Q: What chemical problem does this site pose for a binder?

A: The target, a SiaC family regulatory phosphoprotein domain-containing protein from Cytophagales, presents a basic helix, an acidic helix and a loop with exposed backbone groups. A binder has to suit both charges and replace the hydrogen bonds these groups make with water. All structures and outcomes here are computed, so experiments could tell a different story.

Q: The target sequence is: MKSLFVAEKYYTPQVSFNIENSLFEITGESFSEYSMDFYEPILSWLEAYTQQYSQTILFNFKVSYFNTSSSRRFYEILKILDGYHKAAKGYVMVNWFASPDDMDMIESGEDFKEDFDMPFEIVLKERSLVA

The starting minibinder is: GPSNLTDEELDEIYFLIDRAGHRGVNRAMKKAFRFLQKAREGKPISSEEAEEIIEELEKIEEEVLAEAPEEDREEYREGFERVIEGLREAM

A model of the two together, with the target as the first chain:
């Protein structure tokens, strides 16, 4: 398979799933009203990867805002990763990044962490500003 | 148990009530979605979790309706109440 890259747009985040370094990242804001069109190819890619490979997956959510439609898509992503973990196919670590003062994002990460069995950490970090 | 509230209805309701501009809508609705998804999948759920989400939604509803234009109030009320009904169905 080839690595997956989707550039950031106004309503949709950057997606970078790099198979060469095993680093899969979603970065930015996700608030499209119709998130399925955006996430469907991403979910299909991840399903294919997890069915065919047994490599380590380091999955980073570097999301500063997301709506309920995106939350549903994130749940589906995490379900695929949790299935990979439960099948003992390979090592999975999910890192949920949040600013220390963003209680809504922290709580969202804690809610997802509680719903799944795979390794899942809340990483408190200030976002870097690029001027 | 499962609720008759679909993902499509939840999205439509979210976008409707989010137009009121209340900061709590996104957070509360994400909690509602996760609870309903767990219920559909037969994962462990608790009535206490559902009641906490309902109380949060009821507070937001009261605040939204207090400030909403009269012509929008019925639509907002129906949206909030449909989500709350869905949560109660899933308990």
């Amino acid at each position: 398979m080839k690595s997956l890259f989707v550039a950031e747009k106004y309503y949709t985040p950057q997606v970078s799933f790099n198979i060469e370094n095993s680093l899969f990242e979603i970065t930015g804001e996700s608030f499209s009203e119709y998130s399925m069109d955006f996430y469907e190819p991403i979910l299909s890619w991840l399903e294919a990867y997890t069915q065919q490979y047994s490599q380590t997956i380091l999955f980073n959510f570097k999301v500063s805002y997301f709506n309920t439609s995106s939350s549903r898509r994130f749940y589906e992503i995490l379900k695929i990763l949790d299935g990979y973990h439960k099948a003992a196919k390979g090592y999975v670590m999910v890192n949920w990044f949040a600013s220390p003062d963003d209680m809504d994002m922290i709580e969202s990460g804690e809610d997802f962490k509680e719903d799944f069995d795979m390794p899942f950490e809340i990483v408190l970090k200030e976002r870097s500003l690029v001027a | 148990g499962p609720s008759n509230l679909t993902d499509e209805e939840l999205d439509e309701i979210y976008f409707l009530i989010d137009r009121a501009g209340h900061r709590g809508v996104n957070r509360a609705m994400k909690k509602a979605f996760r609870f309903l998804q767990k219920a559909r999948e037969g994962k462990p759920i608790s009535s206490e979790e559902a009641e906490e989400i309902i109380e949060e939604l009821e507070k937001i509803e009261e605040e939204v309706l207090a400030e909403a234009p009269e012509e929008d109030r019925e639509e907002y009320r129906e949206g909030f109440e449909r989500v709350i009904e869905g949560l109660r169905e899933a308990m």

What does E8D, in the binder's first helix, do?

A: Predicted binding is essentially unchanged. E8 only grazes target R72, and the shorter aspartate has no lasting contact, so little seems to be at stake. The start remains the running best.

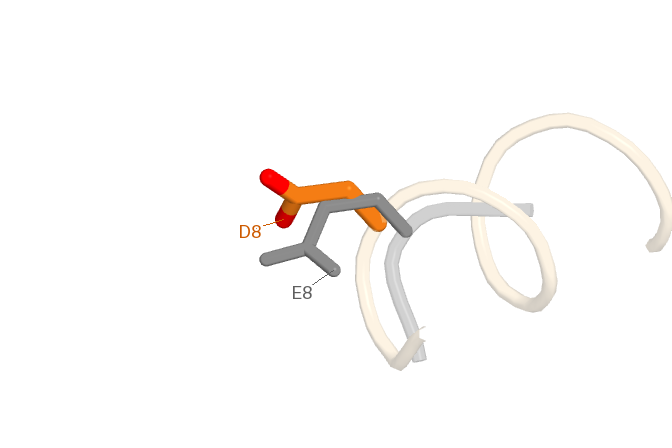
E8D, with the old side chain gray and the new one orange; target residues, otherwise blue, are too distant to be drawn. These views use one predicted model apiece and draw its polar contacts as dashes; the text follows the consensus of the predictions, so the two can differ.

Q: And Y14R, on the same helix?

A: It comes out behind in the prediction. Y14 hydrogen-bonds to target Y65 and lies against N67 and T68, whereas the arginine variant cannot be placed reliably. A flat ring may suit this surface better than a flexible, charged chain.

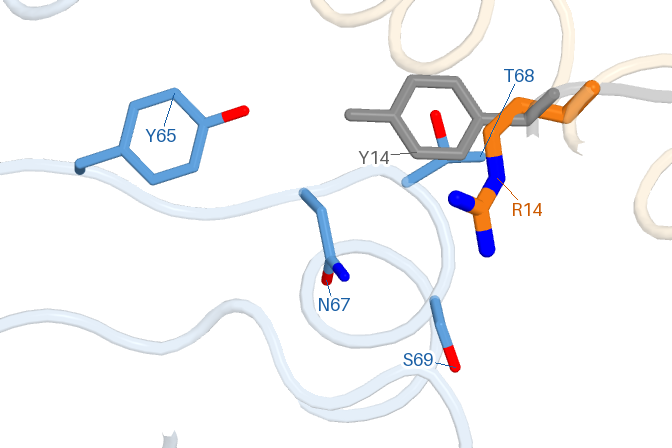
Y14R beside target Y65, N67, T68 and S69.

Q: What about lengthening an acid with D11E?

A: That is predicted to strengthen binding, and it becomes the running best. D11 forms a salt bridge with target R72 alone. E11 pairs with both R72 and R73 and hydrogen-bonds to S69, probably because the extra methylene extends its reach. Binder E8 also gains a salt bridge to target R72.

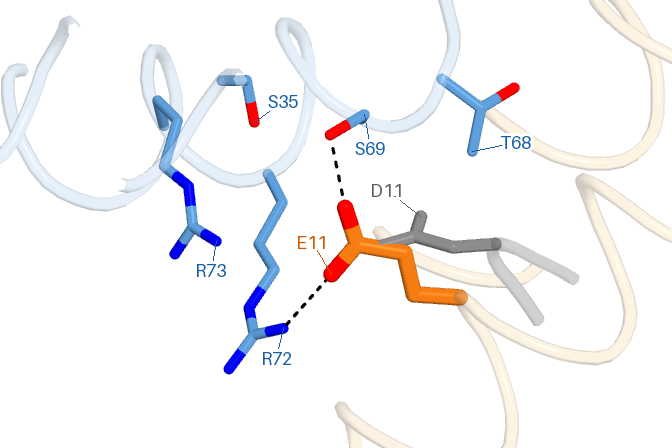
D11E with target S35, T68, S69, R72 and R73.

Q: How does N26L, in the second helix, fare?

A: It falls far behind in the prediction. N26 hydrogen-bonds to target Y65 and T68 and to the backbone of F66 and T68. Leucine is similar in size, but its side chain cannot make such bonds, which likely explains why no dependable binding arrangement emerges.

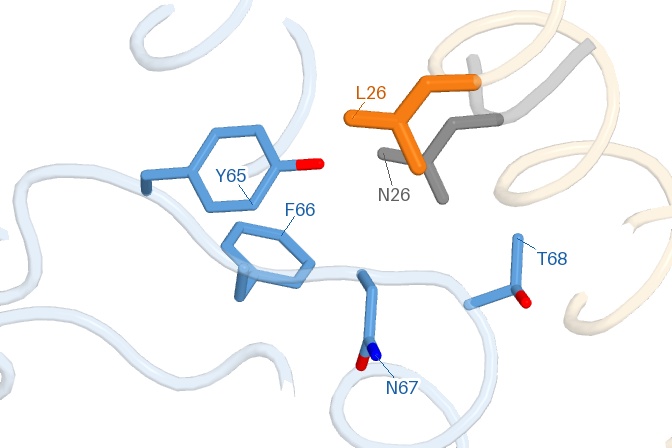
N26L beside target Y65, F66, N67 and T68.

Q: What if D7N removes a charge from the first helix?

A: This variant comes out ahead in the prediction and is the new running best. N7 still rests against target R72 but gives up the aspartate's salt bridge, and binder K30 loses touch with target S71. These contacts do not explain the gain.

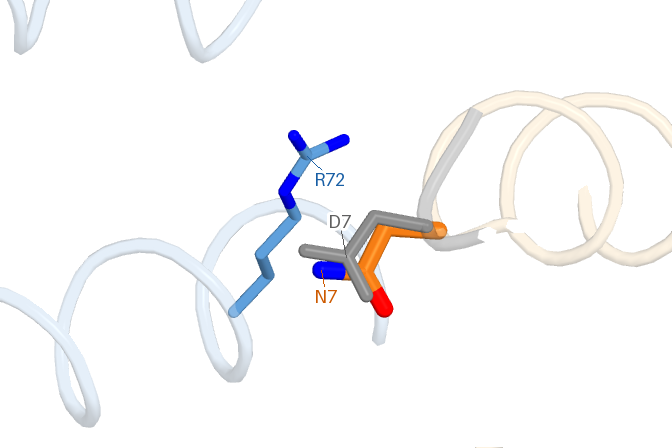
D7N next to target R72.

Q: What does N26L do with N7 in place?

A: Again it is predicted to weaken binding greatly. The asparagine's hydrogen bonds around the target loop are forfeited, and the binder's placement is uncertain. The same result in two backgrounds suggests that this amide is an anchor.

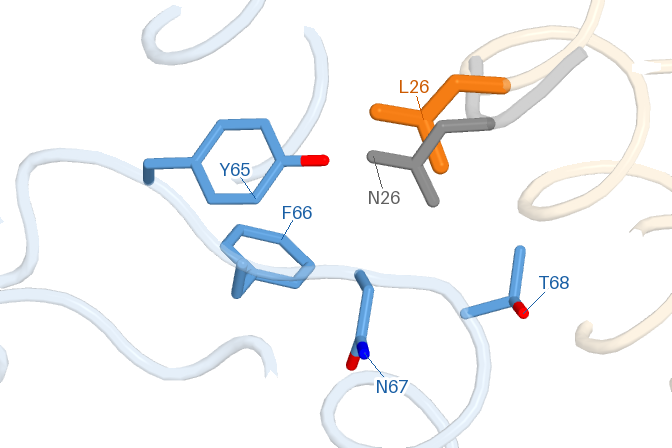
N26L in the N7 background, with target Y65, F66, N67 and T68.

Q: And putting a longer acid at position 7, with N7E?

A: The prediction puts it far behind. N7 leans on target R72, while the glutamate variant has no trustworthy fit. Since asparagine outranks both acids, negative charge may be unwelcome here, perhaps because target E76 is nearby.

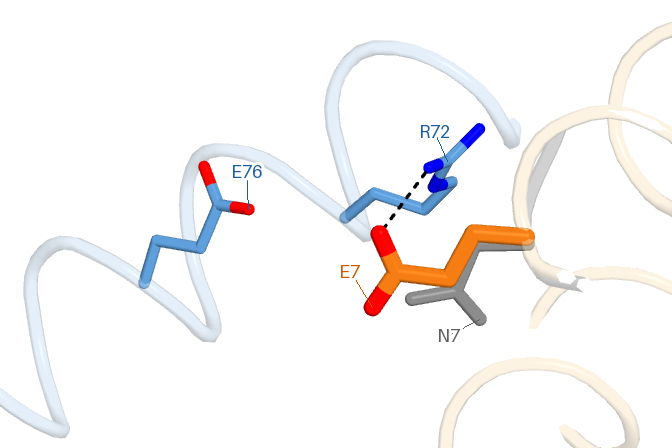
N7E with target R72 and E76.

Q: What happens with F33S and R34M together in the second helix?

A: Predicted binding weakens sharply. F33 lies against target R72, while R34 hydrogen-bonds to the backbone of target D111 and pairs with D115. Without that ring and that charge the binder cannot be positioned with confidence, though the blame cannot be divided between them.

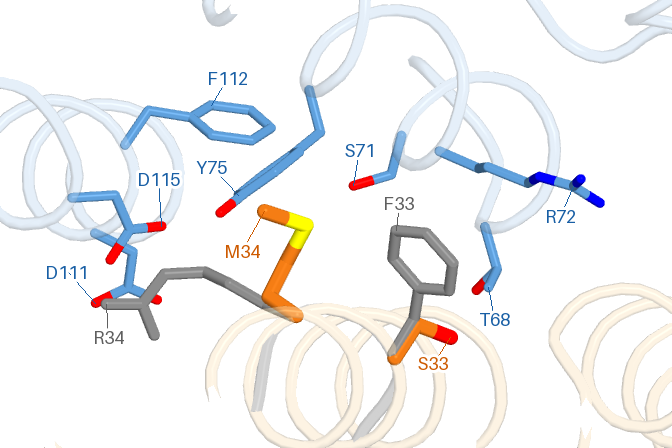
F33S and R34M laid onto the earlier design's pose, with target T68, S71, R72, Y75, D111, F112 and D115.

Q: How about changing only position 34, with R34N?

A: It comes out behind in the prediction. Asparagine merely brushes target Y75, D111, F112 and D115, losing the arginine's hydrogen bond and salt bridge. Engaging this acidic patch seems to take length and positive charge.

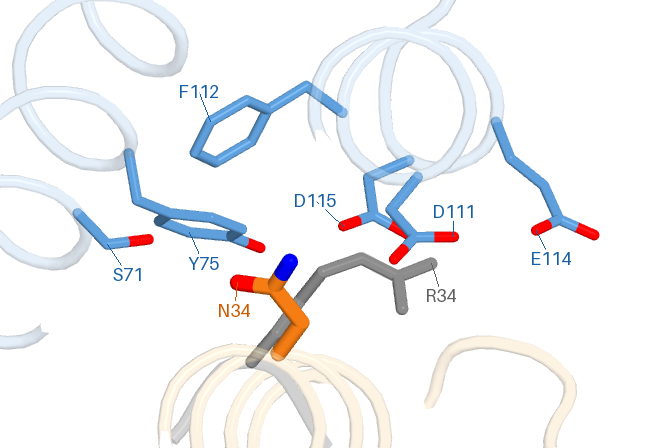
R34N among target S71, Y75, D111, F112, E114 and D115.

Q: Back on the first helix, what does Y14N do?

A: It is predicted to weaken binding substantially. The ring's contacts with target N67 and T68 give way to one with S69, and binder E8 loses its salt bridge to target R72. The small amide apparently cannot fill the ring's place.

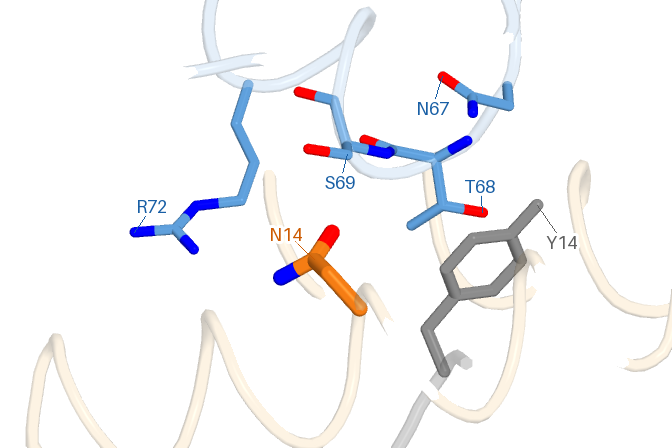
Y14N with target N67, T68, S69 and R72.

Q: And exchanging one base for another with K38R, late in the second helix?

A: The prediction puts it ahead, making it the running best. Both side chains form a salt bridge with target D115, and binder R34 loses its hydrogen bond to the target D111 backbone. Arginine's broad guanidinium group may meet the carboxylate better, but the contacts show no clear cause.

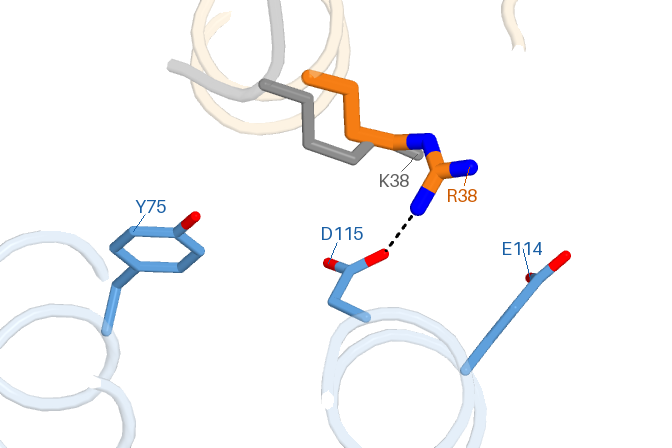
K38R near target Y75, E114 and D115.

Q: What about R38N at that same position?

A: Modelled binding is much weaker. A short, neutral amide cannot replace the salt bridge to target D115, and no reliable complex emerges. Together with the lysine result, this points to a need for a long, positive side chain.

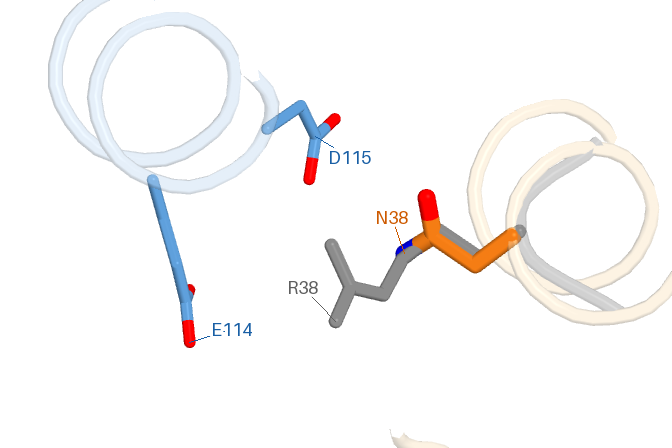
R38N laid onto the earlier design's pose, with target E114 and D115.

Q: How does a hydrophobic mutation, E11L, turn out?

A: It lands far behind in the prediction, with the binder's position unresolved. Leucine offers neither the salt bridges to target R72 and R73 nor the hydrogen bond to S69, so it probably leaves those polar groups without a partner.

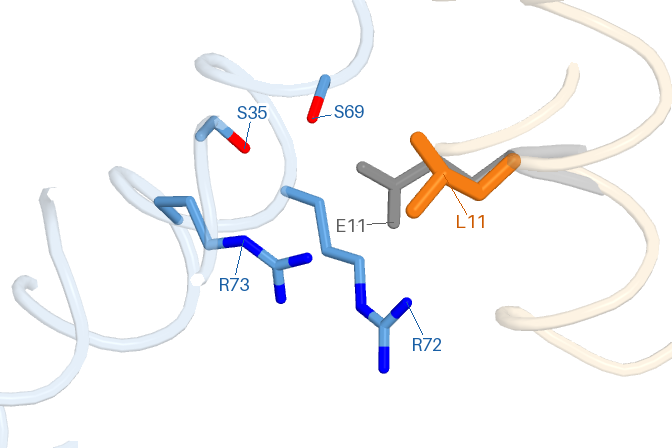
E11L laid onto the earlier design's pose, with target S35, S69, R72 and R73.

Q: And Y14I?

A: It is predicted to weaken binding greatly. Isoleucine keeps the contact with target T68 but loses N67, and binder E11 and F15 no longer sit snugly against target S69. A branched side chain seems a poor substitute for a flat ring.

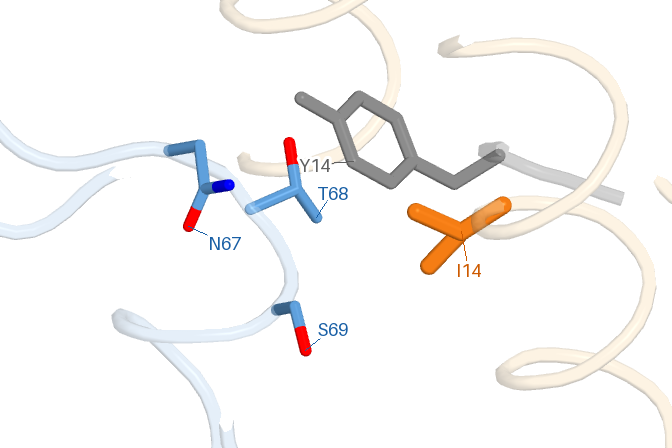
Y14I beside target N67, T68 and S69.

Q: What comes of combining K30E and R34Y in the second helix?

A: The pair comes out far behind in the prediction. K30 lies along target F66, N67 and T68 and hydrogen-bonds to the F66 backbone; E30 still touches F66 but bonds to S108 instead. Binder Y34 trades salt bridges with target D111, E114 and D115 for a hydrogen bond to S71 and contact with F112. Losing positive charge beside an acidic helix is a plausible cause, though neither mutation is isolated.

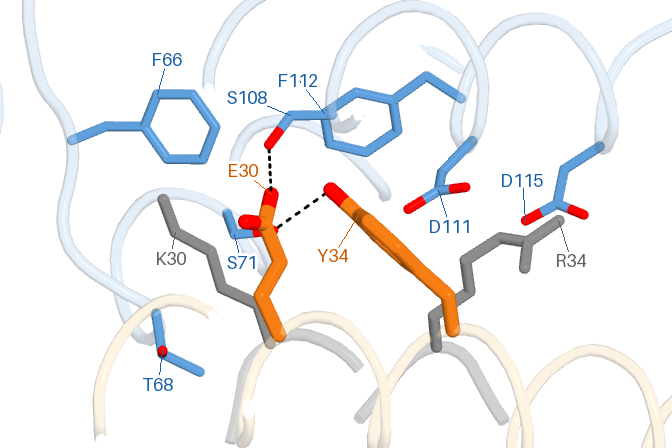
K30E and R34Y with target F66, T68, S71, S108, D111, F112 and D115.

Q: And E8D with R27K, one in each helix?

A: Together they are predicted to strengthen binding, and both join the running best. D8 keeps the salt bridge to target R72, while K27 keeps those to target D104 and E107 and adds close contact with D104. That fit may help, but E8D was neutral only in a different background, so neither mutation can take sole credit.

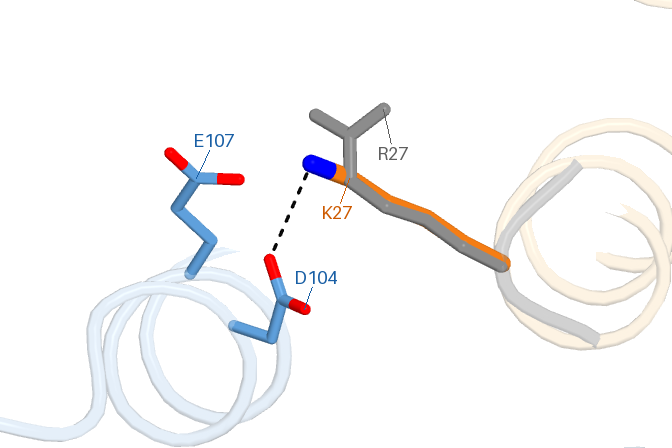
R27K with target D104 and E107.

Q: What about E11N with Y14F in the first helix?

A: This variant falls far behind in the prediction. N11 keeps the hydrogen bond to target S69 but loses the salt bridges to R72 and R73, while F14 covers target N67 and T68 as tyrosine does. The lost charge is the likelier cause, though the missing hydroxyl could contribute.

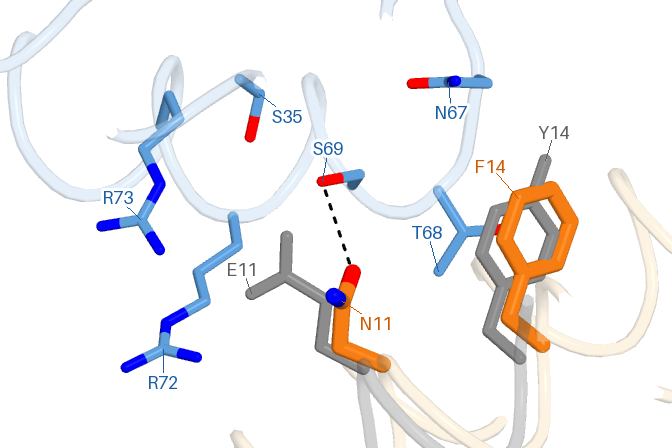
E11N and Y14F with target S35, N67, T68, S69, R72 and R73.

Q: Which design is best overall?

A: The one carrying D7N, E8D, D11E, R27K and K38R. It comes out far ahead of the start in the prediction, with a confidently modelled interface.

Its sequence is: GPSNLTNDELEEIYFLIDRAGHRGVNKAMKKAFRFLQRAREGKPISSEEAEEIIEELEKIEEEVLAEAPEEDREEYREGFERVIEGLREAM

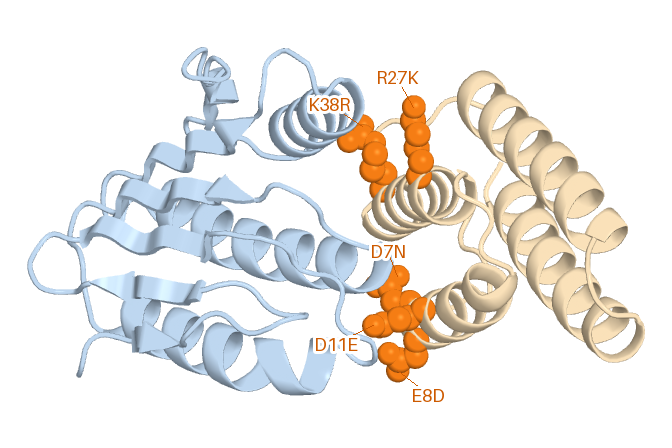
The final complex, with the target pale blue, the binder pale orange and side chains that differ from the start as orange spheres.

Q: So what does this target want from a binder?

A: The predictions favor charges matched to each patch. On the binder's first helix, that means glutamate at 11 reaching target R72 and R73, with neutral asparagine at 7. On the second, it means long, basic side chains: lysine at 27 for target D104 and E107, arginine at 34 for D111, E114 and D115, and arginine at 38 for D115.

Around the target loop, they favor asparagine at binder position 26 for hydrogen bonding and tyrosine at 14 for its ring. Binder K30 and F33 also sit in the interface, though neither is changed alone. They disfavor acids at 7, leucine at 11 or 26, nonaromatic residues at 14, and short, neutral side chains at 34 or 38.